# Interface edits in a minibinder against a putative gamma-glutamylcyclotransferase

The starting design was a 94-residue minibinder that lay with its second and third helices against the target, a putative gamma-glutamylcyclotransferase from a Hydrogenedentes bacterium. All structures and binding effects described here were computed, not measured.

Target sequence: MNHLVFAYGTLLISGVQEAVLGRAIPGRPDRLRGYRKTTLQDGTDSFPNLAPEADGRVDGRVIEVTQDELNRIDMYEGDLYARHRVTLESGTEAWVYYS

Starting design: NKEDRIYEVARILIIGGKEYNISIKVTYKQLPYAQMFLGLFSVRSKMKFEGKGLEDAELILRKIKRLIKQYSGLEDIKPVIELAKAIVKLIEAN

Predicted complex (target, then binder):
């Protein structure tokens, strides 16, 4: 069973995809409405995050991954983020990672 | 511990004319401890690094540091160590 993931952060980088997934997946451009990019703080370190915002838009890309690849993304995103189900501007349903 | 497998990776990376010291020490099987040290030396740069490229590299390294901390003491640290090695190589190549 394959999954769709909306990437908006470092997972967009092909080298990161190679390291995490074992392959590059260019995907297709899409947009998440109702959110804006924000910053997650962990001590003195900051990380990309999303927060609800009625008029917000976040550009990103949708990648199609296997279950094993999804598990690797879960490991890469870690416990700072949770996986959420969203409907993108295109109508595509996908997973997205934010706190 | 003599029963534990210890991974040590030490690299000096140069990103945007700055030196980064990365040291990962992990004790496999019992209480893996992982440390990522980013030593920053200001060096006059003759390299043509993009500001975004440097920000991406620093963000990825902070992410790896966080993952090593999260999985410290867990059996799942092994795939995190392999990911860290792959990421270090990626940054070294760019």
């Amino acid at each position: 069973m394959n999954h769709l993931v909306f990437a908006y952060g470092t997972l967009l980088i092909s080298g990161v995809q190679e390291a995490v997934l074992g392959r590059a997946i260019p995907g297709r451009p899409d947009r998440l409405r109702g959110y804006r990019k924000t910053t997650l703080q962990d001590g003195t370190d900051s990380f990309p995050n999303l927060a609800p915002e009625a008029d917000g838009r976040v550009d990103g890309r949708v990648i199609e991954v296997t279950q094993d690849e999804l598990n690797r993304i879960d490991m890469y995103e870690g416990d700072l983020y949770a996986r959420h189900r969203v409907t993108l501007e295109s109508g595509t349903e996908a997973w997205v990672y934010y706190s | 511990n003599k029963e534990d497998r210890i991974y040590e990776v030490a690299r000096i990376l140069i990103i945007g004319g700055k030196e980064y010291n990365i040291s990962i020490k992990v004790t496999y099987k019992q209480l893996p401890y992982a440390q990522m040290f980013l030593g920053l030396f200001s060096v006059r740069s003759k390299m043509k690094f993009e500001g975004k490229g440097l920000e991406d590299a620093e963000l990825i390294l902070r992410k790896i540091k966080r993952l090593i901390k999260q999985y410290s003491g867990l059996e799942d640290i092994k795939p995190v160590i392999e990911l860290a090695k792959a990421i270090v190589k990626l940054i070294e190549a760019n």

Helix 2 supplied most of the interface. Binder L59 rested against target T10, F47 and P48, while binder R62, K63, K65 and R66 faced an acidic surface formed by target D42, D45, E77 and D79. Helix 3 covered target G15, A19, V20 and M75. Each round edited the best design so far, called the template, and was compared with it.

## Round 1: D56->N and Q70->R

D56->N with Q70->R gave a predicted loss. In helix 2, D56 had touched target I13, and Q70 had lain along the target's G78–D79 loop, hydrogen-bonding to the D79 backbone. Arginine may have been too long to keep that bond, but the variant could not be placed reliably.

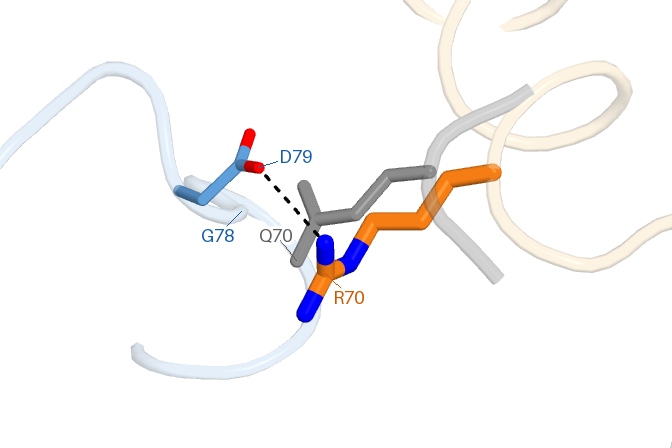
Q70->R, with the old side chain in gray, the new one in orange and target G78 and D79 in blue. Only one of the repeated predictions is pictured each time, with dashes for its possible hydrogen bonds; the text follows the consensus of the predictions, so the two can differ.

## Round 2: L67->M and Q70->K

The variant carrying L67->M and Q70->K scored below the template. Binder L67, in helix 2, had leaned on target Y76. The new contacts were uncertain, although a positive charge near target D79 again seemed no substitute for glutamine.

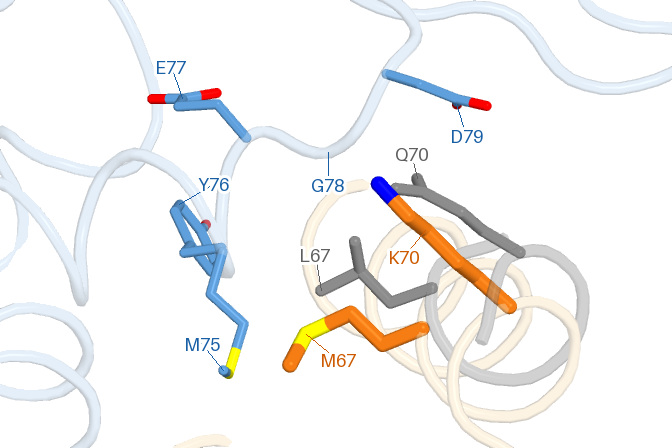
L67->M and Q70->K beside target M75 through D79.

## Round 3: R66->A and Y71->F

R66->A and Y71->F were predicted to impair binding severely. Binder R66 had formed salt bridges with target D42 and D79, and Y71, further along helix 2, had met target M75. No dependable pose emerged, but alanine cannot form salt bridges, a plausible cost alongside the missing tyrosine hydroxyl.

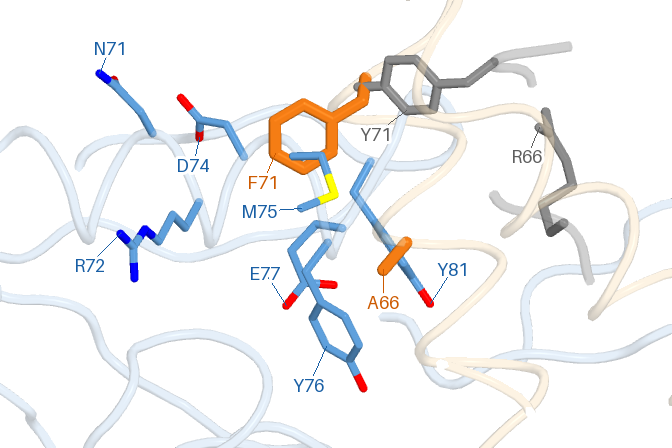
R66->A and Y71->F overlaid on the template's pose, with target R72, M75 and Y76.

## Round 4: R62->H and K63->T

A large predicted loss followed R62->H and K63->T. Binder R62 had lain against target D45 and F47 and hydrogen-bonded to the S46 backbone, while binder K63 had paired with target E77. The shorter, largely uncharged replacements probably could not reach these partners, though their placement was unresolved.

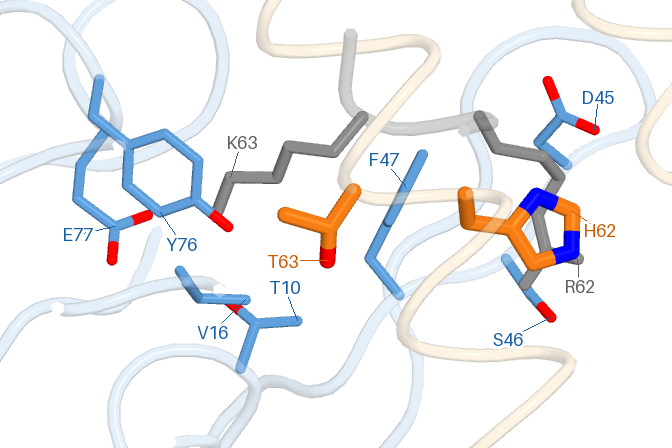
R62->H and K63->T with target D45, S46, F47, Y76 and E77.

## Round 5: L59->E and K63->A

Together, L59->E and K63->A were predicted to be strongly deleterious, and left the binder without a trustworthy pose. Glutamate would bring a charge onto the mostly nonpolar patch at target T10, F47 and P48, and alanine would give up the bridge to target E77. Either could account for the result.

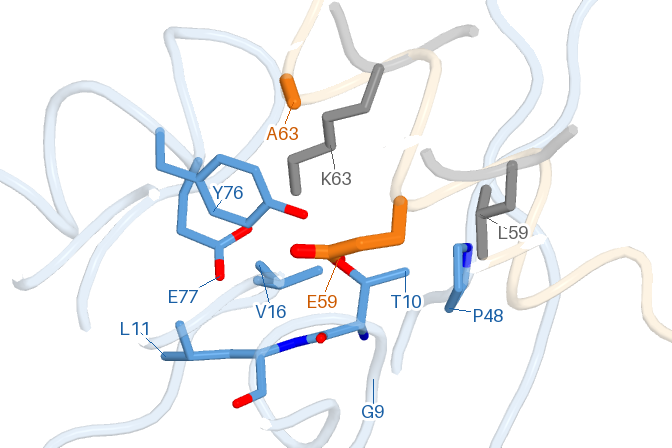
L59->E and K63->A overlaid on the template's pose, with target T10, P48, Y76 and E77.

## Round 6: Q70->V and P79->E

With Q70->V and P79->E, the design scored far below the template. Binder P79, in helix 3, had only grazed target M75. Valine has no polar side-chain group to offer the target D79 backbone and is a poor helix former, but the uncertain model left the cause open.

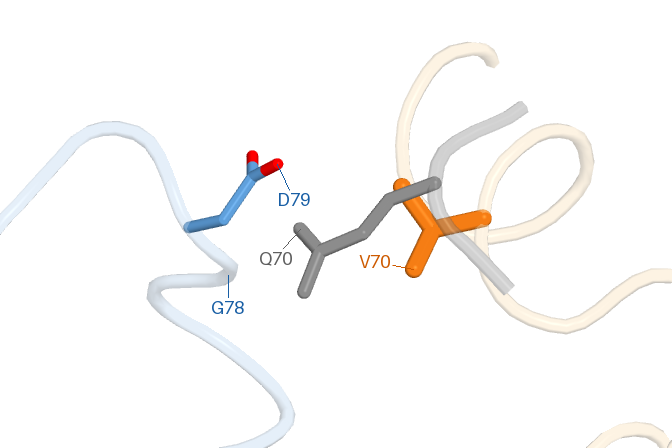
Q70->V beside target G78 and D79.

## Round 7: R66->S and V80->A

The R66->S and V80->A variant was predicted to bind much more weakly. Its contacts could not be assigned. Serine presumably forfeited the bridges to target D42 and D79, and alanine in helix 3 offered less surface where valine had met target M75.

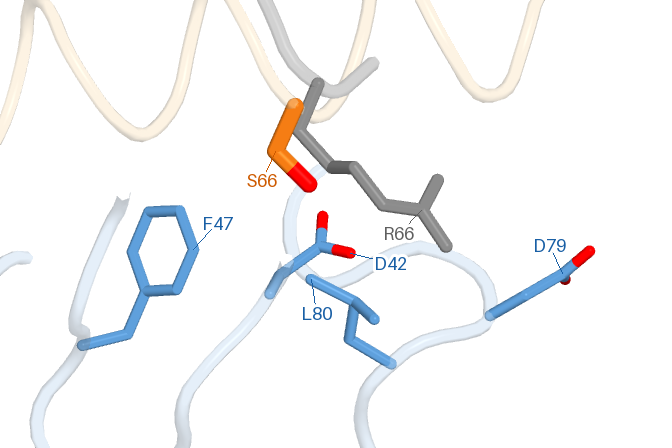
R66->S with target D42, F47, D79 and L80.

## Round 8: L67->V and Y71->W

L67->V and Y71->W were predicted to impair binding. The original residues had contacted target Y76 and M75, respectively. Valine may have been too short or tryptophan too bulky; the pose was too uncertain to tell.

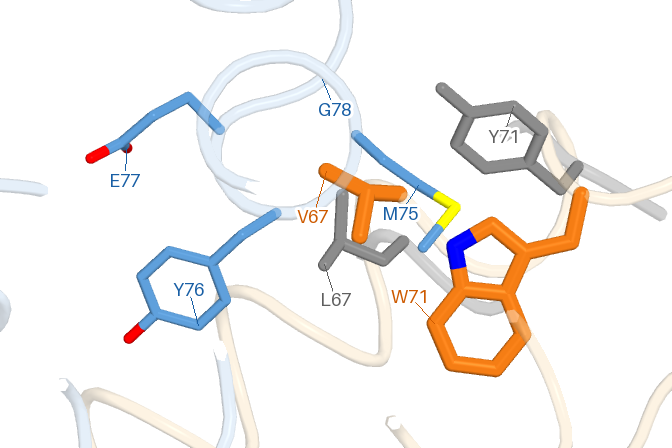
L67->V and Y71->W beside target M75 through G78.

## Round 9: R62->D and I87->V

Combining R62->D with I87->V produced a large predicted loss and no well-defined complex. Aspartate would put a negative charge near target D45, where repulsion was likely. Valine also trimmed a helix 3 side chain that had touched target A19.

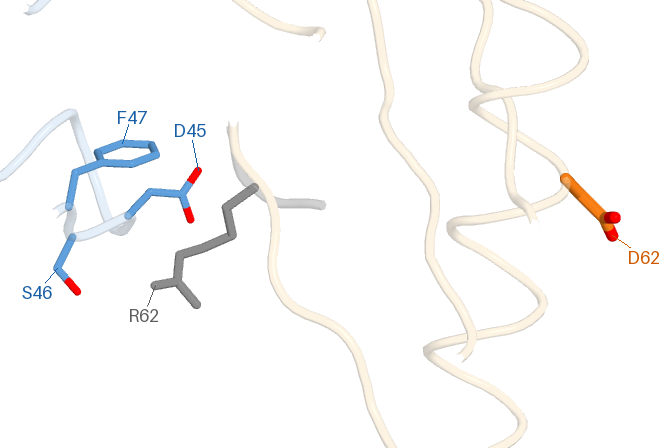
R62->D overlaid on the template's pose, with target D45, S46 and F47.

## Round 10: R62->H and Q70->P

R62->H with Q70->P scored far below the template. Both original residues had hydrogen-bonded to the target backbone, at S46 and D79. Those bonds were probably lost and proline may have distorted helix 2, although no reliable pose was available to show it.

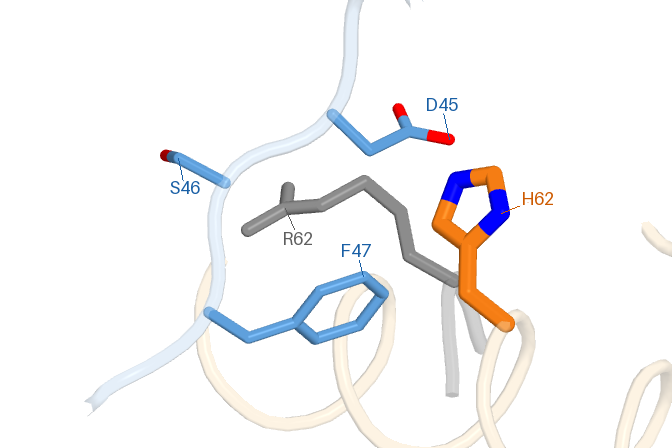
R62->H beside target D45, S46 and F47.

## Round 11: L67->S and I87->L

L67->S and I87->L were predicted to be deleterious, so the starting design remained the template. Serine would cover less of target Y76, and leucine would reshape the contact with target A19. With the variant's position in doubt, both explanations were tentative.

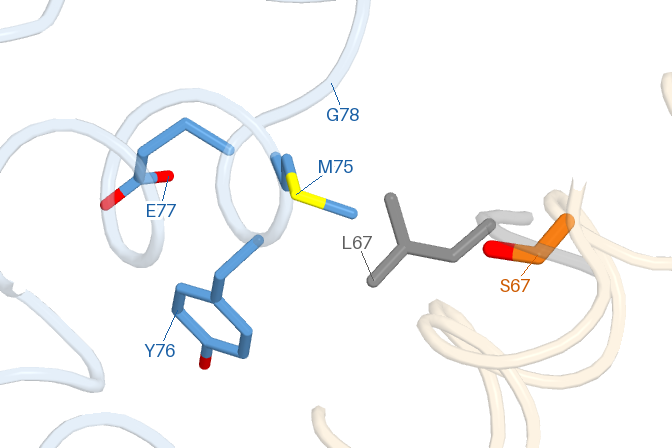
L67->S beside target M75 through G78.

## Round 12: L59->F and L67->H

L59->F and L67->H gave a large predicted gain, and both were carried forward. Binder F59 kept leucine's partners, target T10, F47 and P48. Binder H67 stayed against target Y76 and added a hydrogen bond to its backbone. A ring that both packs and donates a hydrogen bond may suit this site better than methionine, valine or serine did.

The binder also shifted. In helix 1, P32 and Y33 reached target M75, and Q35 hydrogen-bonded to target R72. Binder I60, K65 and V80 lost their contacts with target T10, D45 and M75, respectively. This round could not apportion the gain between the two edits.

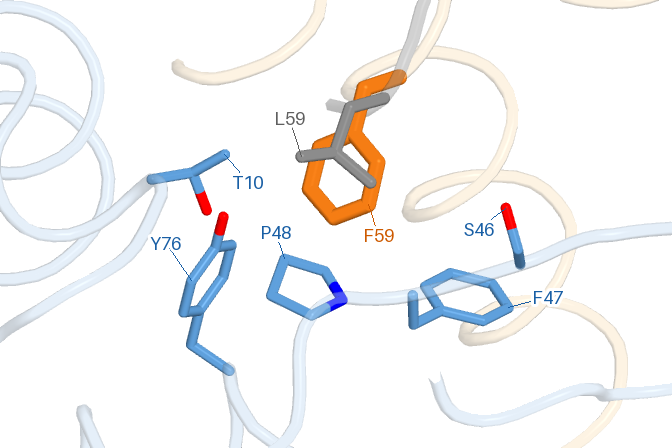
L59->F with target T10, F47 and P48.

## Round 13: Q35->E and K63->Y

On the new template, Q35->E and K63->Y were predicted to impair binding greatly. Despite its complementary charge, binder E35 held no lasting contact with target R72 or any other target residue. Binder Y63 still touched target Y76 but lacked lysine's salt bridge to E77 and its hydrogen bonds to the backbone of both residues. Binder F59 also came away from target F47 and P48, suggesting a wider loosening.

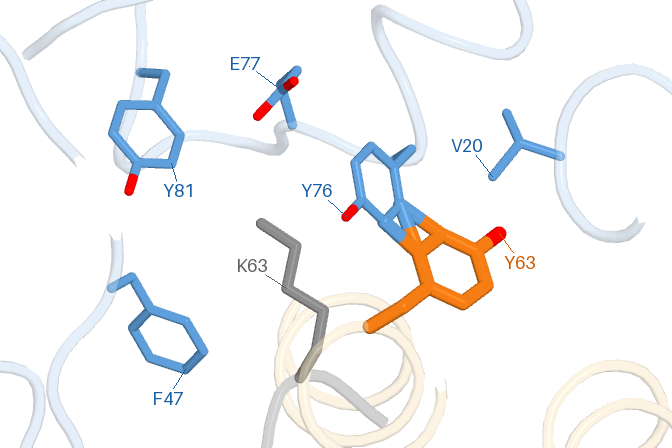
K63->Y with target F47, Y76 and E77.

## Round 14: F59->L and L74->D

The variant with F59->L and L74->D was predicted to bind more tightly and became the template. The restored leucine met the same target residues as phenylalanine, and binder position 74, in a loop, made no stable target contact before or after. Direct contacts therefore did not explain the gain.

Elsewhere, binder L40 reached target V16, binder R66 met target F47, and binder K69 formed a salt bridge with target D42. Binder K63 and Y71 lost their hydrogen bonds to the target backbone.

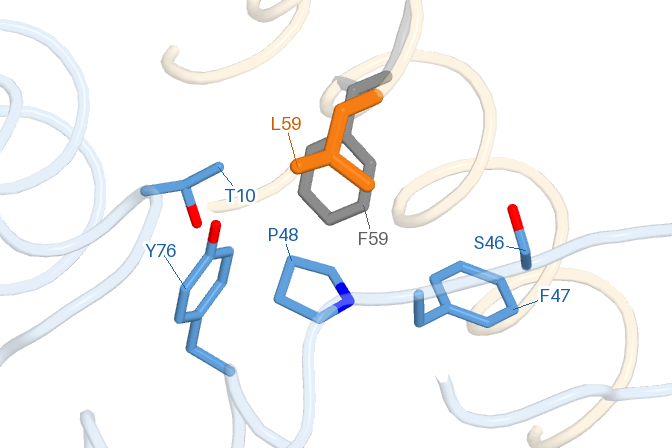
F59->L with target T10, F47 and P48.

## Round 15: G39->S and I60->P

G39->S and I60->P led to a large predicted loss. In helix 1, S39 made fuller contact with target A19 than glycine had, but binder P60 gave up isoleucine's contact with target V16 and may have strained helix 2. Although binder R66 and H67 gained contacts, binder Q35, M36 and L40 parted from target R72, Y76 and V16, respectively.

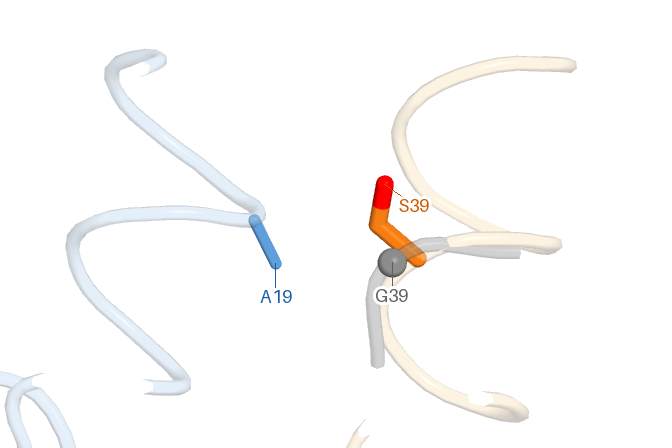
G39->S beside target A19.

## Round 16: P32->D and R62->F

P32->D with R62->F scored below the template. Binder position 32 traded its contact with target M75 for a salt bridge to target R72, which lost its bond to binder Q35. Binder F62 still lay against target D45 and F47 but made no hydrogen bond to S46, and binder L59 and R66 lost touch with target F47. Packing alone apparently did not replace arginine, though the edits were not tested separately.

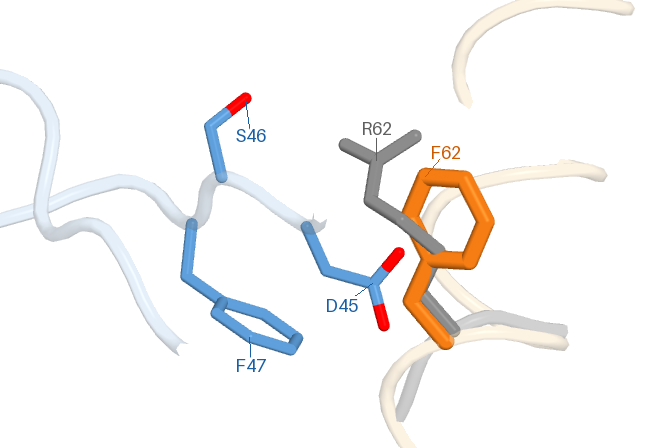
R62->F beside target D45, S46 and F47.

## The final design

The best design came from round 14 and scored far above the start, with a confidently predicted interface. Because position 59 had reverted, it differed from the start only by L67->H and L74->D.

Final design: NKEDRIYEVARILIIGGKEYNISIKVTYKQLPYAQMFLGLFSVRSKMKFEGKGLEDAELILRKIKRHIKQYSGDEDIKPVIELAKAIVKLIEAN

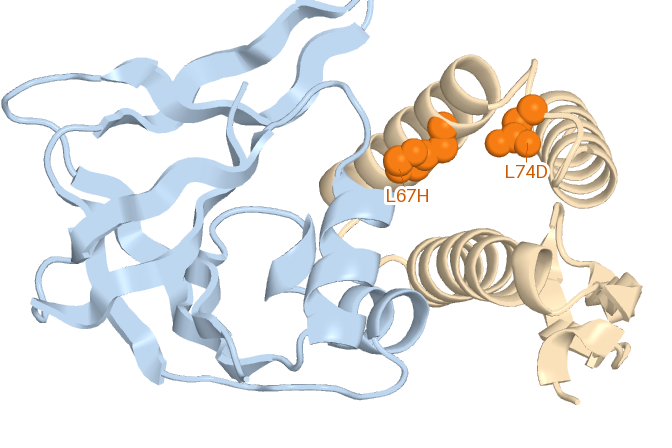
The final complex, with the target in pale blue, the binder in pale orange and the side chains changed by L67->H and L74->D as orange spheres.

## What the target wants from a binder

The predictions favored long, basic side chains on helix 2: R62 by target D45 and the S46 backbone, K63 by target E77, R66 between target D42 and D79, and K69 by target D42. They also favored hydrogen bonds from binder H67 and Q70 to the target backbone at Y76 and D79. Nonpolar contacts completed the site, with leucine or phenylalanine at binder position 59 against target F47 and P48, and binder I60 against target V16. From helix 1, P32, Y33 and M36 covered target M75, and L40 met target V16, A19 and Y76.

Every variant that replaced binder R62, K63, R66 or Q70 gave a predicted loss. The predictions likewise disfavored proline in helix 2, acidic residues at binder positions 59 and 62, and methionine, valine or serine at 67. Because edits always came in pairs, each of these single-position preferences remained an inference.